Designing a minibinder against a Mycobacteroides mammalian cell entry protein

Target, the mammalian cell entry protein: MIAVVALVLSVLVITGHHRQVARDRYDARVLDTAVTWVDALVNMKKDNIDASVQTLQDGTAGQLSDHLGEMIAGVVKLARTVDADAAGEIDSVAIDRRGAKIPGEDIGLPSVERIDRVMVVATSVTRDVNASAKVNQWHLRLAVSKVGDQLLVTGLELL

Starting binder: GEEEEEEDKKEKEEEERKKFLEKFKKIYDEFKSKFENKEFSDSMQSLLQIFVQILKSFIEVPAEN

Predicted starting complex, target first:
Amino acid sequence: MIAVVALVLSVLVITGHHRQVARDRYDARVLDTAVTWVDALVNMKKDNIDASVQTLQDGTAGQLSDHLGEMIAGVVKLARTVDADAAGEIDSVAIDRRGAKIPGEDIGLPSVERIDRVMVVATSVTRDVNASAKVNQWHLRLAVSKVGDQLLVTGLELL
Amino acid sequence: GEEEEEEDKKEKEEEERKKFLEKFKKIYDEFKSKFENKEFSDSMQSLLQIFVQILKSFIEVPAEN
Repeated sequence: MIAVVALVLSVLVITGHHRQVARDRYDARVLDTAVTWVDALVNMKKDNIDASVQTLQDGTAGQLSDHLGEMIAGVVKLARTVDADAAGEIDSVAIDRRGAKIPGEDIGLPSVERIDRVMVVATSVTRDVNASAKVNQWHLRLAVSKVGDQLLVTGLELL
Repeated sequence: GEEEEEEDKKEKEEEERKKFLEKFKKIYDEFKSKFENKEFSDSMQSLLQIFVQILKSFIEVPAEN
């Protein structure tokens, strides 16, 4: 009896540990998705603007992506016109809510397996035509959705 | 002399920059109005606000949010 109880407890501890590691790895993927997307958003420079655009478009799905290409094209046109650059960094990132239930209206994807809400604080510094530095701080809430094997940004809120 | 020529050059560059900023402001207003009347989700409206703020940071637009 005692040996069987010890075996069962050992299996439960090992199983619990493996589940926690899997959750930690998934959380890391969620955070990485949010950081990668926001980094592209706040670091649009004329030298890498095409790569930033691709990162934003490829990392977005649902209703958030519907007019994204048109908006980005306008931003790129105007940014190239002024020959200005932005340099940004992620100040903090944290999962705010795991497994959020968000109605399809905000996302536009019927087959979303899981949504996690991520808070991101980012700072960007832009240099205008006068070489003056302007500092912007962003407080963003992202919805990161699992669609098949991909994690995609499907929601955005400016706080 | 050279000081007077340098000041004339600065004045011409400032005038060109003002004309450029006025043209840029018109394009910016067209961009903003192009998307204001669309039925966007709350997420798309937030994204539009972020892009507008980034664009304003590039040109120091004094009057617009």

All structures and binding changes described here were predicted by computer, not measured in the lab.

Step 1 mutated the binder from F to E at both positions 24 and 51. Relative to the incumbent, initially the starting design, the predicted interaction was far weaker, and no reliable complex emerged. F24, in the first helix, had rested on target L78 and V82, and F51, in the second, on L41, M44, M71, I72 and V75. Burying charges against such nonpolar surfaces was presumably costly.

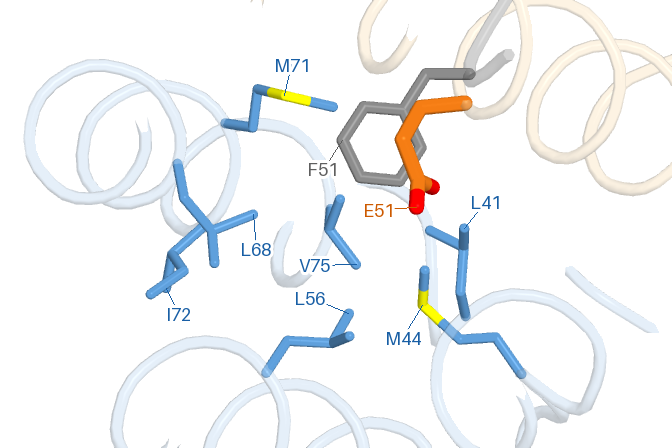
F to E at position 51 near target L41, M71 and V75, with the old side chain gray, the new one orange and target residues blue. The close-ups each come from a single predicted structure, whose polar contacts are dashed; only those that persist from model to model count as bonds in the text.

Step 2 tried F to Y at position 31 and S to T at position 43: predicted binding fell, and the binder's placement became uncertain. F31 had touched target M71, G74 and V75, while S43 had hydrogen-bonded to the backbone of target L156. Either an added hydroxyl or an added methyl may have fitted poorly.

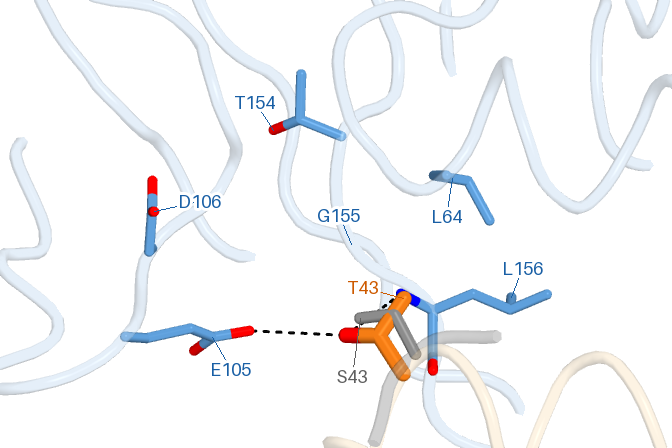
S to T at position 43, with target T154, G155 and L156.

In step 3, D to G at position 42 probably made no difference to predicted binding. Both residues only grazed target L156, so little contact was at stake. The incumbent stayed.

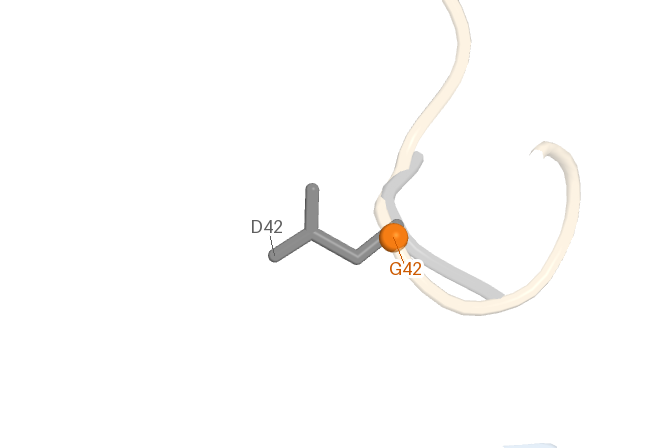
D to G at position 42, with no target residue close enough to draw.

Step 4 combined F to A at position 31 with Q to F at position 53. The predicted interaction was far weaker than the incumbent's, with no dependable binding arrangement. Alanine could hardly have replaced the ring covering target M71, G74 and V75, though the change at Q53, which had lain against target W138, may also have mattered.

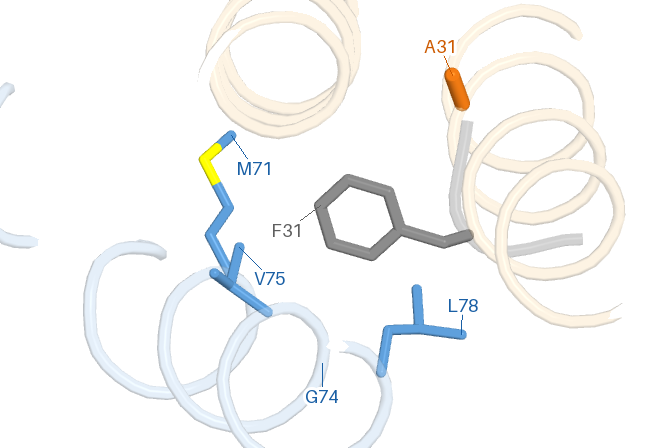
F to A at position 31, laid onto the earlier design's pose, with target M71, G74, V75 and L78.

Step 5 tried R to K at position 17 and F to H at position 40: predicted binding stayed flat, and neither was kept. Position 17 still only brushed target N130. H40, in the loop between the helices, lost the ring's contacts with target H67 and M71, but binder S41 and L47 picked up H67, perhaps compensating.

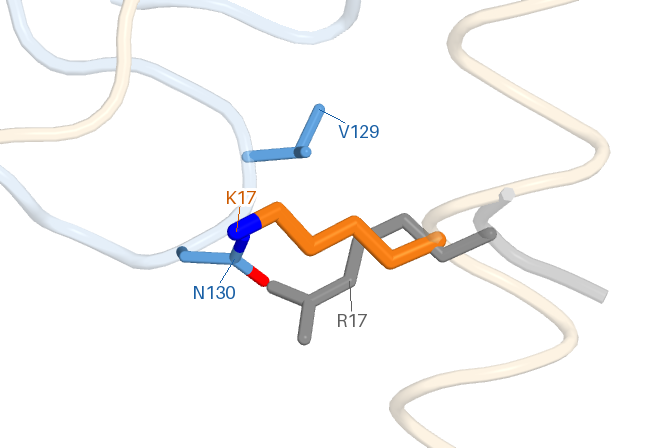
R to K at position 17, with target V129 and N130.

In step 6, L to M at position 55 probably improved predicted binding, and the variant became the incumbent. Methionine touched target V75 and L78, as leucine had. Around it, binder I54 gained target L41, and F58 gained V75 and L78 while leaving T126; binder F31 lost V75. The flexible, unbranched side chain may have let its neighbors settle better.

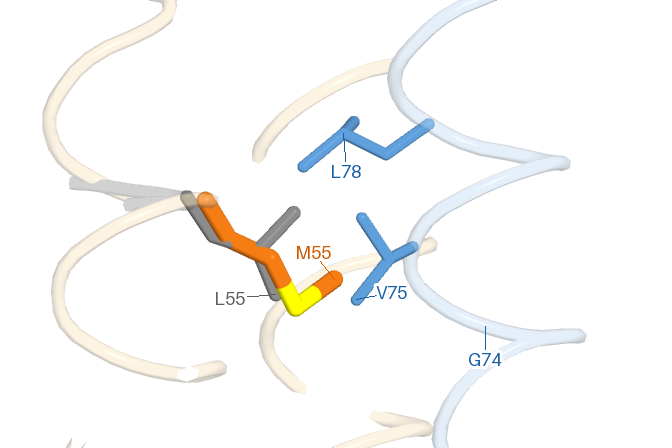
L to M at position 55, with target G74, V75 and L78.

Step 7 paired L to F at position 48 with Q to E at position 49. Relative to the incumbent, the predicted interaction was neither stronger nor weaker, and the pair was dropped. F48 still met target M71, and position 49 remained marginal to target L158. The larger ring evidently found no further partner.

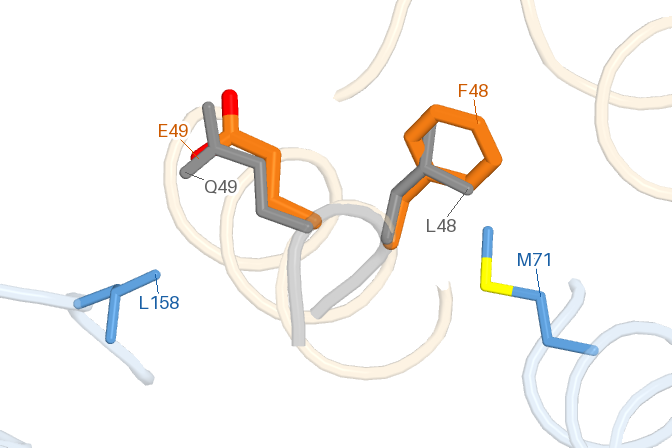
L to F at position 48 and Q to E at position 49, with target M71 and L158.

Step 8 tried L to K at position 48 and F to L at position 58: predicted binding went down. K48 still touched target M71. L58 kept target L78 and A84 and reached T126, but lost V75, A79 and V82. Reduced coverage of this nonpolar patch was a plausible cause, as was the new charge beside M71.

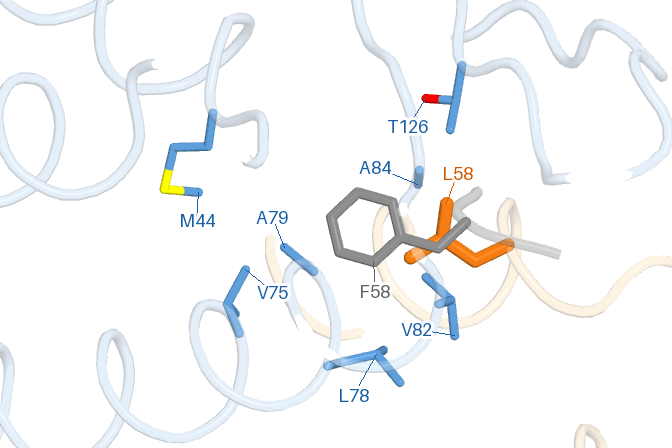
F to L at position 58, with target V75, L78, A79, V82, A84 and T126.

In step 9, F to E at position 31 with L to R at position 47 probably impaired predicted binding severely, leaving no trustworthy complex. F31 had covered target M71 and G74, and L47 had nestled among target L64, L68, M71 and L156. Both mutations put charge where it would likely be cut off from water.

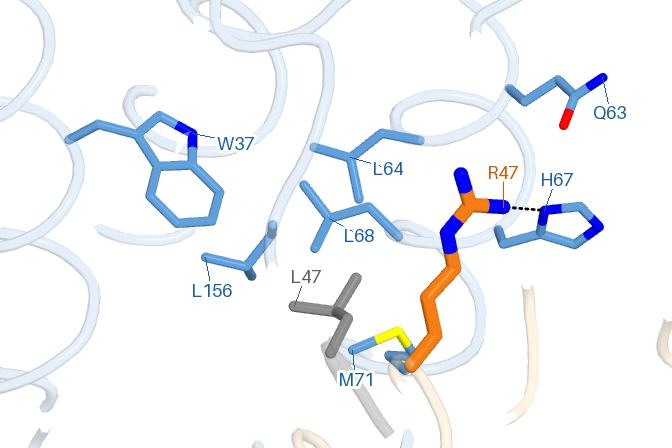
L to R at position 47, with target L64, L68, M71 and L156.

Step 10 combined F to L at position 51 with E to D at position 60. The predicted interaction was about as strong as the incumbent's, which stayed. L51 held target M71, I72 and V75 but lost L41 and L68. In the binder's tail, D60 withdrew from target D128, giving up a backbone hydrogen bond but also easing a close approach of like charges.

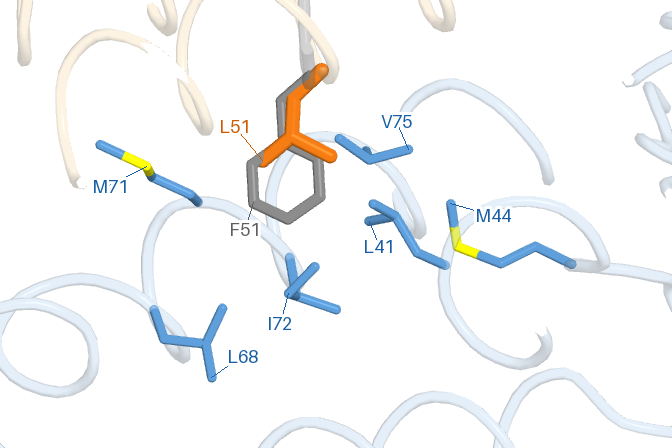
F to L at position 51, with target L41, L68, M71, I72 and V75.

Step 11 tried S to A at position 57: predicted binding dropped against the incumbent. Alanine kept both the packing and the backbone hydrogen bond with target T126, so the contacts did not explain the loss.

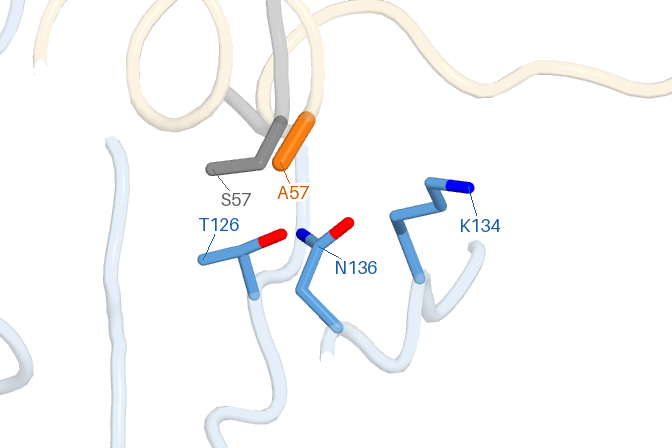
S to A at position 57, with target T126, K134 and N136.

In step 12, Q to R at position 53 with I to N at position 59 probably improved predicted binding, giving a new incumbent. R53 retained target W138 and also reached L158, suiting arginine's long, partly nonpolar side chain. N59 lost the backbone hydrogen bond to target K134, and binder S57 lost its own to T126, while binder E60 no longer crowded the like-charged target D128. Neither mutation could be credited alone.

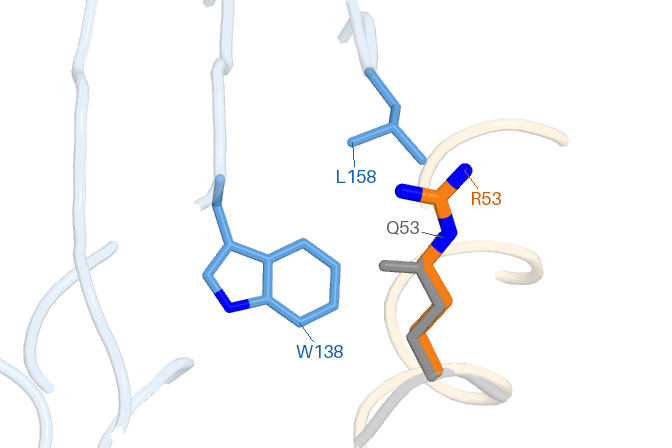
Q to R at position 53, with target W138 and L158.

Step 13 paired E to R at position 30 with L to N at position 48. Relative to the incumbent, the predicted interaction was far weaker. The charge reversal removed a salt bridge to target K77. N48 hydrogen-bonded to target H67 but left M71, as did binder F40 and M44. One new hydrogen bond apparently could not offset these losses.

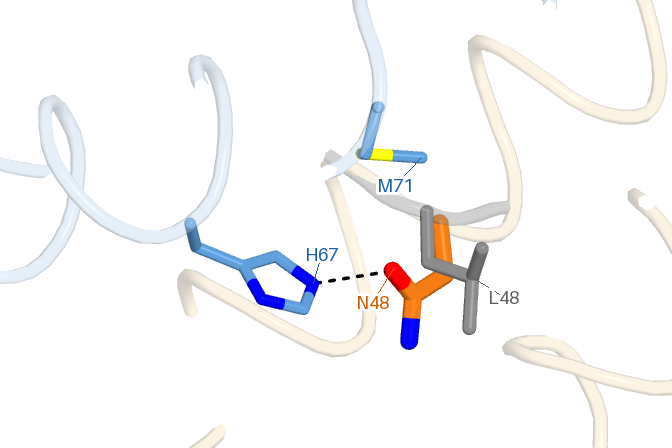
L to N at position 48, with target H67 and M71.

Step 14 tried F to Y at position 20 and F to K at position 40: predicted binding declined. Y20 still rested on target V82. K40 lost target H67 and M71, and binder S43 lost its hydrogen bond to L156. Since histidine had shed the same position 40 contacts without net cost, that loss alone seemed an incomplete explanation.

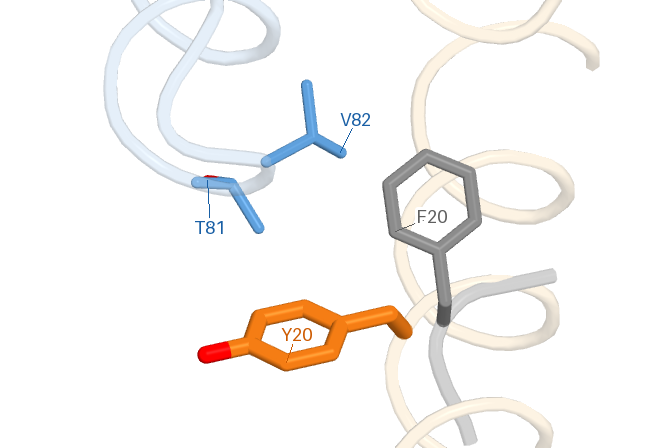
F to Y at position 20, with target T81 and V82.

In step 15, F to Y at position 24 with K to H at position 34 probably left predicted binding unchanged, and neither was retained. Y24 preserved the ring's contact with target L78, and H34 merely skimmed target E70, so the interface changed little.

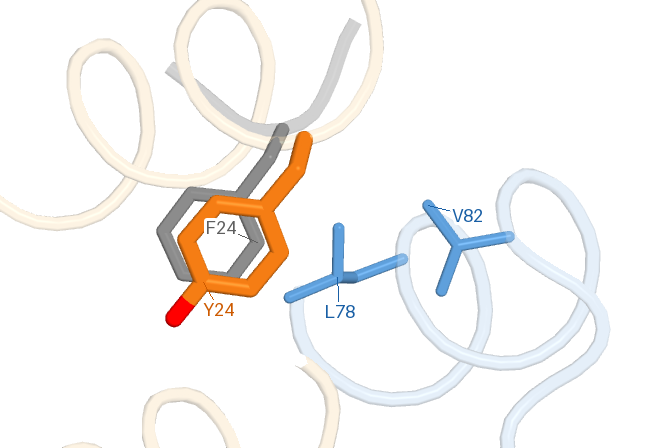
F to Y at position 24, with target L78 and V82.

Step 16 combined F to Y at position 35 with L to V at position 48. The predicted interaction was weaker than the incumbent's. Y35 kept target E70 and M71 and added a hydrogen bond to E70, while V48 still touched M71. Binder F31 lost target G74 and S46 lost L156, hinting at looser packing, but the cause remained unclear.

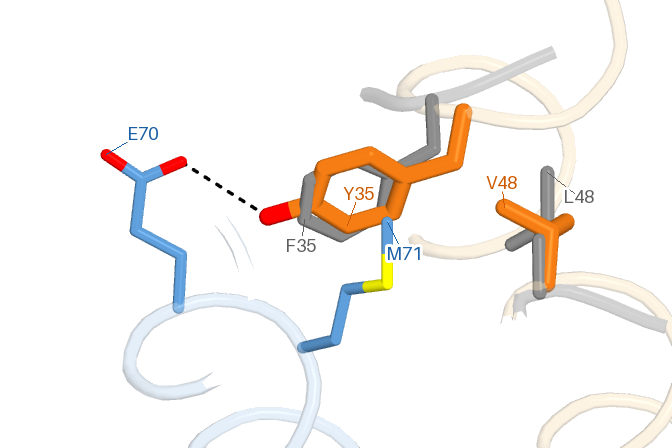
F to Y at position 35 and L to V at position 48, with target E70 and M71.

Step 17 tried F to L at position 51 alone: predicted binding was level with the incumbent, which stayed. Leucine again lost target L41 and L68 while holding M71, I72 and V75. The site seemed to need a hydrophobic side chain, but not necessarily a ring.

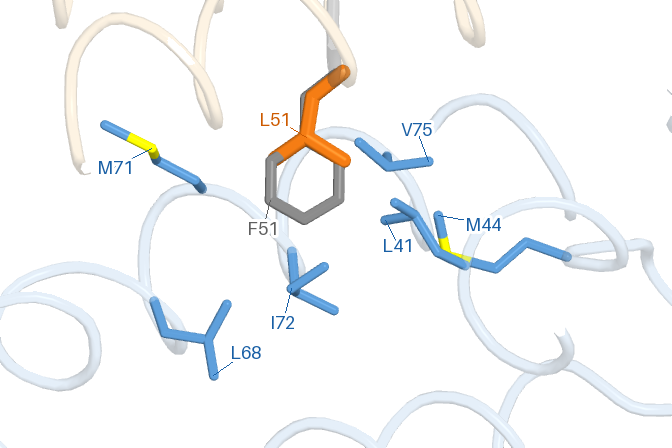
F to L at position 51, with target L41, L68, M71, I72 and V75.

In step 18, M to A at position 44 with E to Q at position 64 probably improved predicted binding, and both were kept. Binder A44 retained target H67 but released L64 and M71, while binder L47 gained target L68. Position 64 of the binder made no lasting contact before or after. The smaller residue may have allowed closer seating, though removing a negative charge could also have helped.

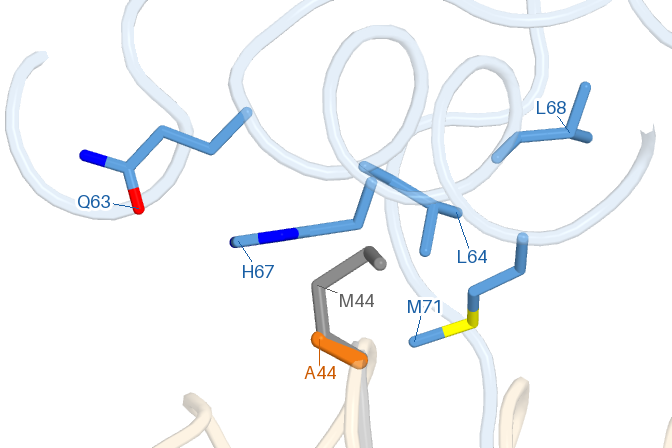
M to A at position 44, with target L64, H67, L68 and M71.

This last incumbent was the best design, with a confidently modelled interface and far better predicted binding than the start. It carried M to A at position 44, Q to R at 53, L to M at 55, I to N at 59 and E to Q at 64.

Final binder: GEEEEEEDKKEKEEEERKKFLEKFKKIYDEFKSKFENKEFSDSAQSLLQIFVRIMKSFNEVPAQN

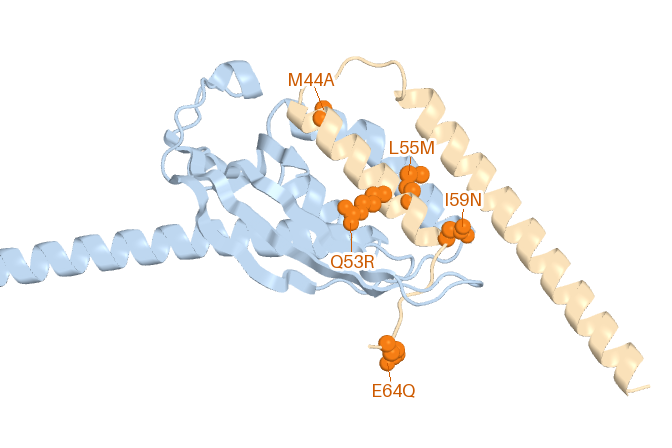
The final complex, with the target pale blue, the binder pale orange and side chains that differ from the start as orange spheres.

For this target, the predictions favored a hydrophobic face covering helical residues L41, M71, V75, L78 and V82 and extending to strand residues W138 and L156. Binder F31, L47, I50, F51, I54, M55 and F58 formed its core, with an aromatic residue at 24 alongside. Position 51 accepted leucine, 55 preferred methionine to leucine, and 48 tolerated leucine or phenylalanine. Every variant replacing F31 fared worse, although each carried a second mutation.

Around that core, the predictions favored serine at 57 and were consistent with keeping E30 opposite target K77 and S43 against the L156 backbone. A small residue at 44 and arginine at 53, beside target W138, each belonged to a favorable pair. The changes to avoid, judging from paired mutations, were charges at binder positions 24, 31, 47 and 51, shrinking F31 or F58, and trading packing on target M71 for a polar contact.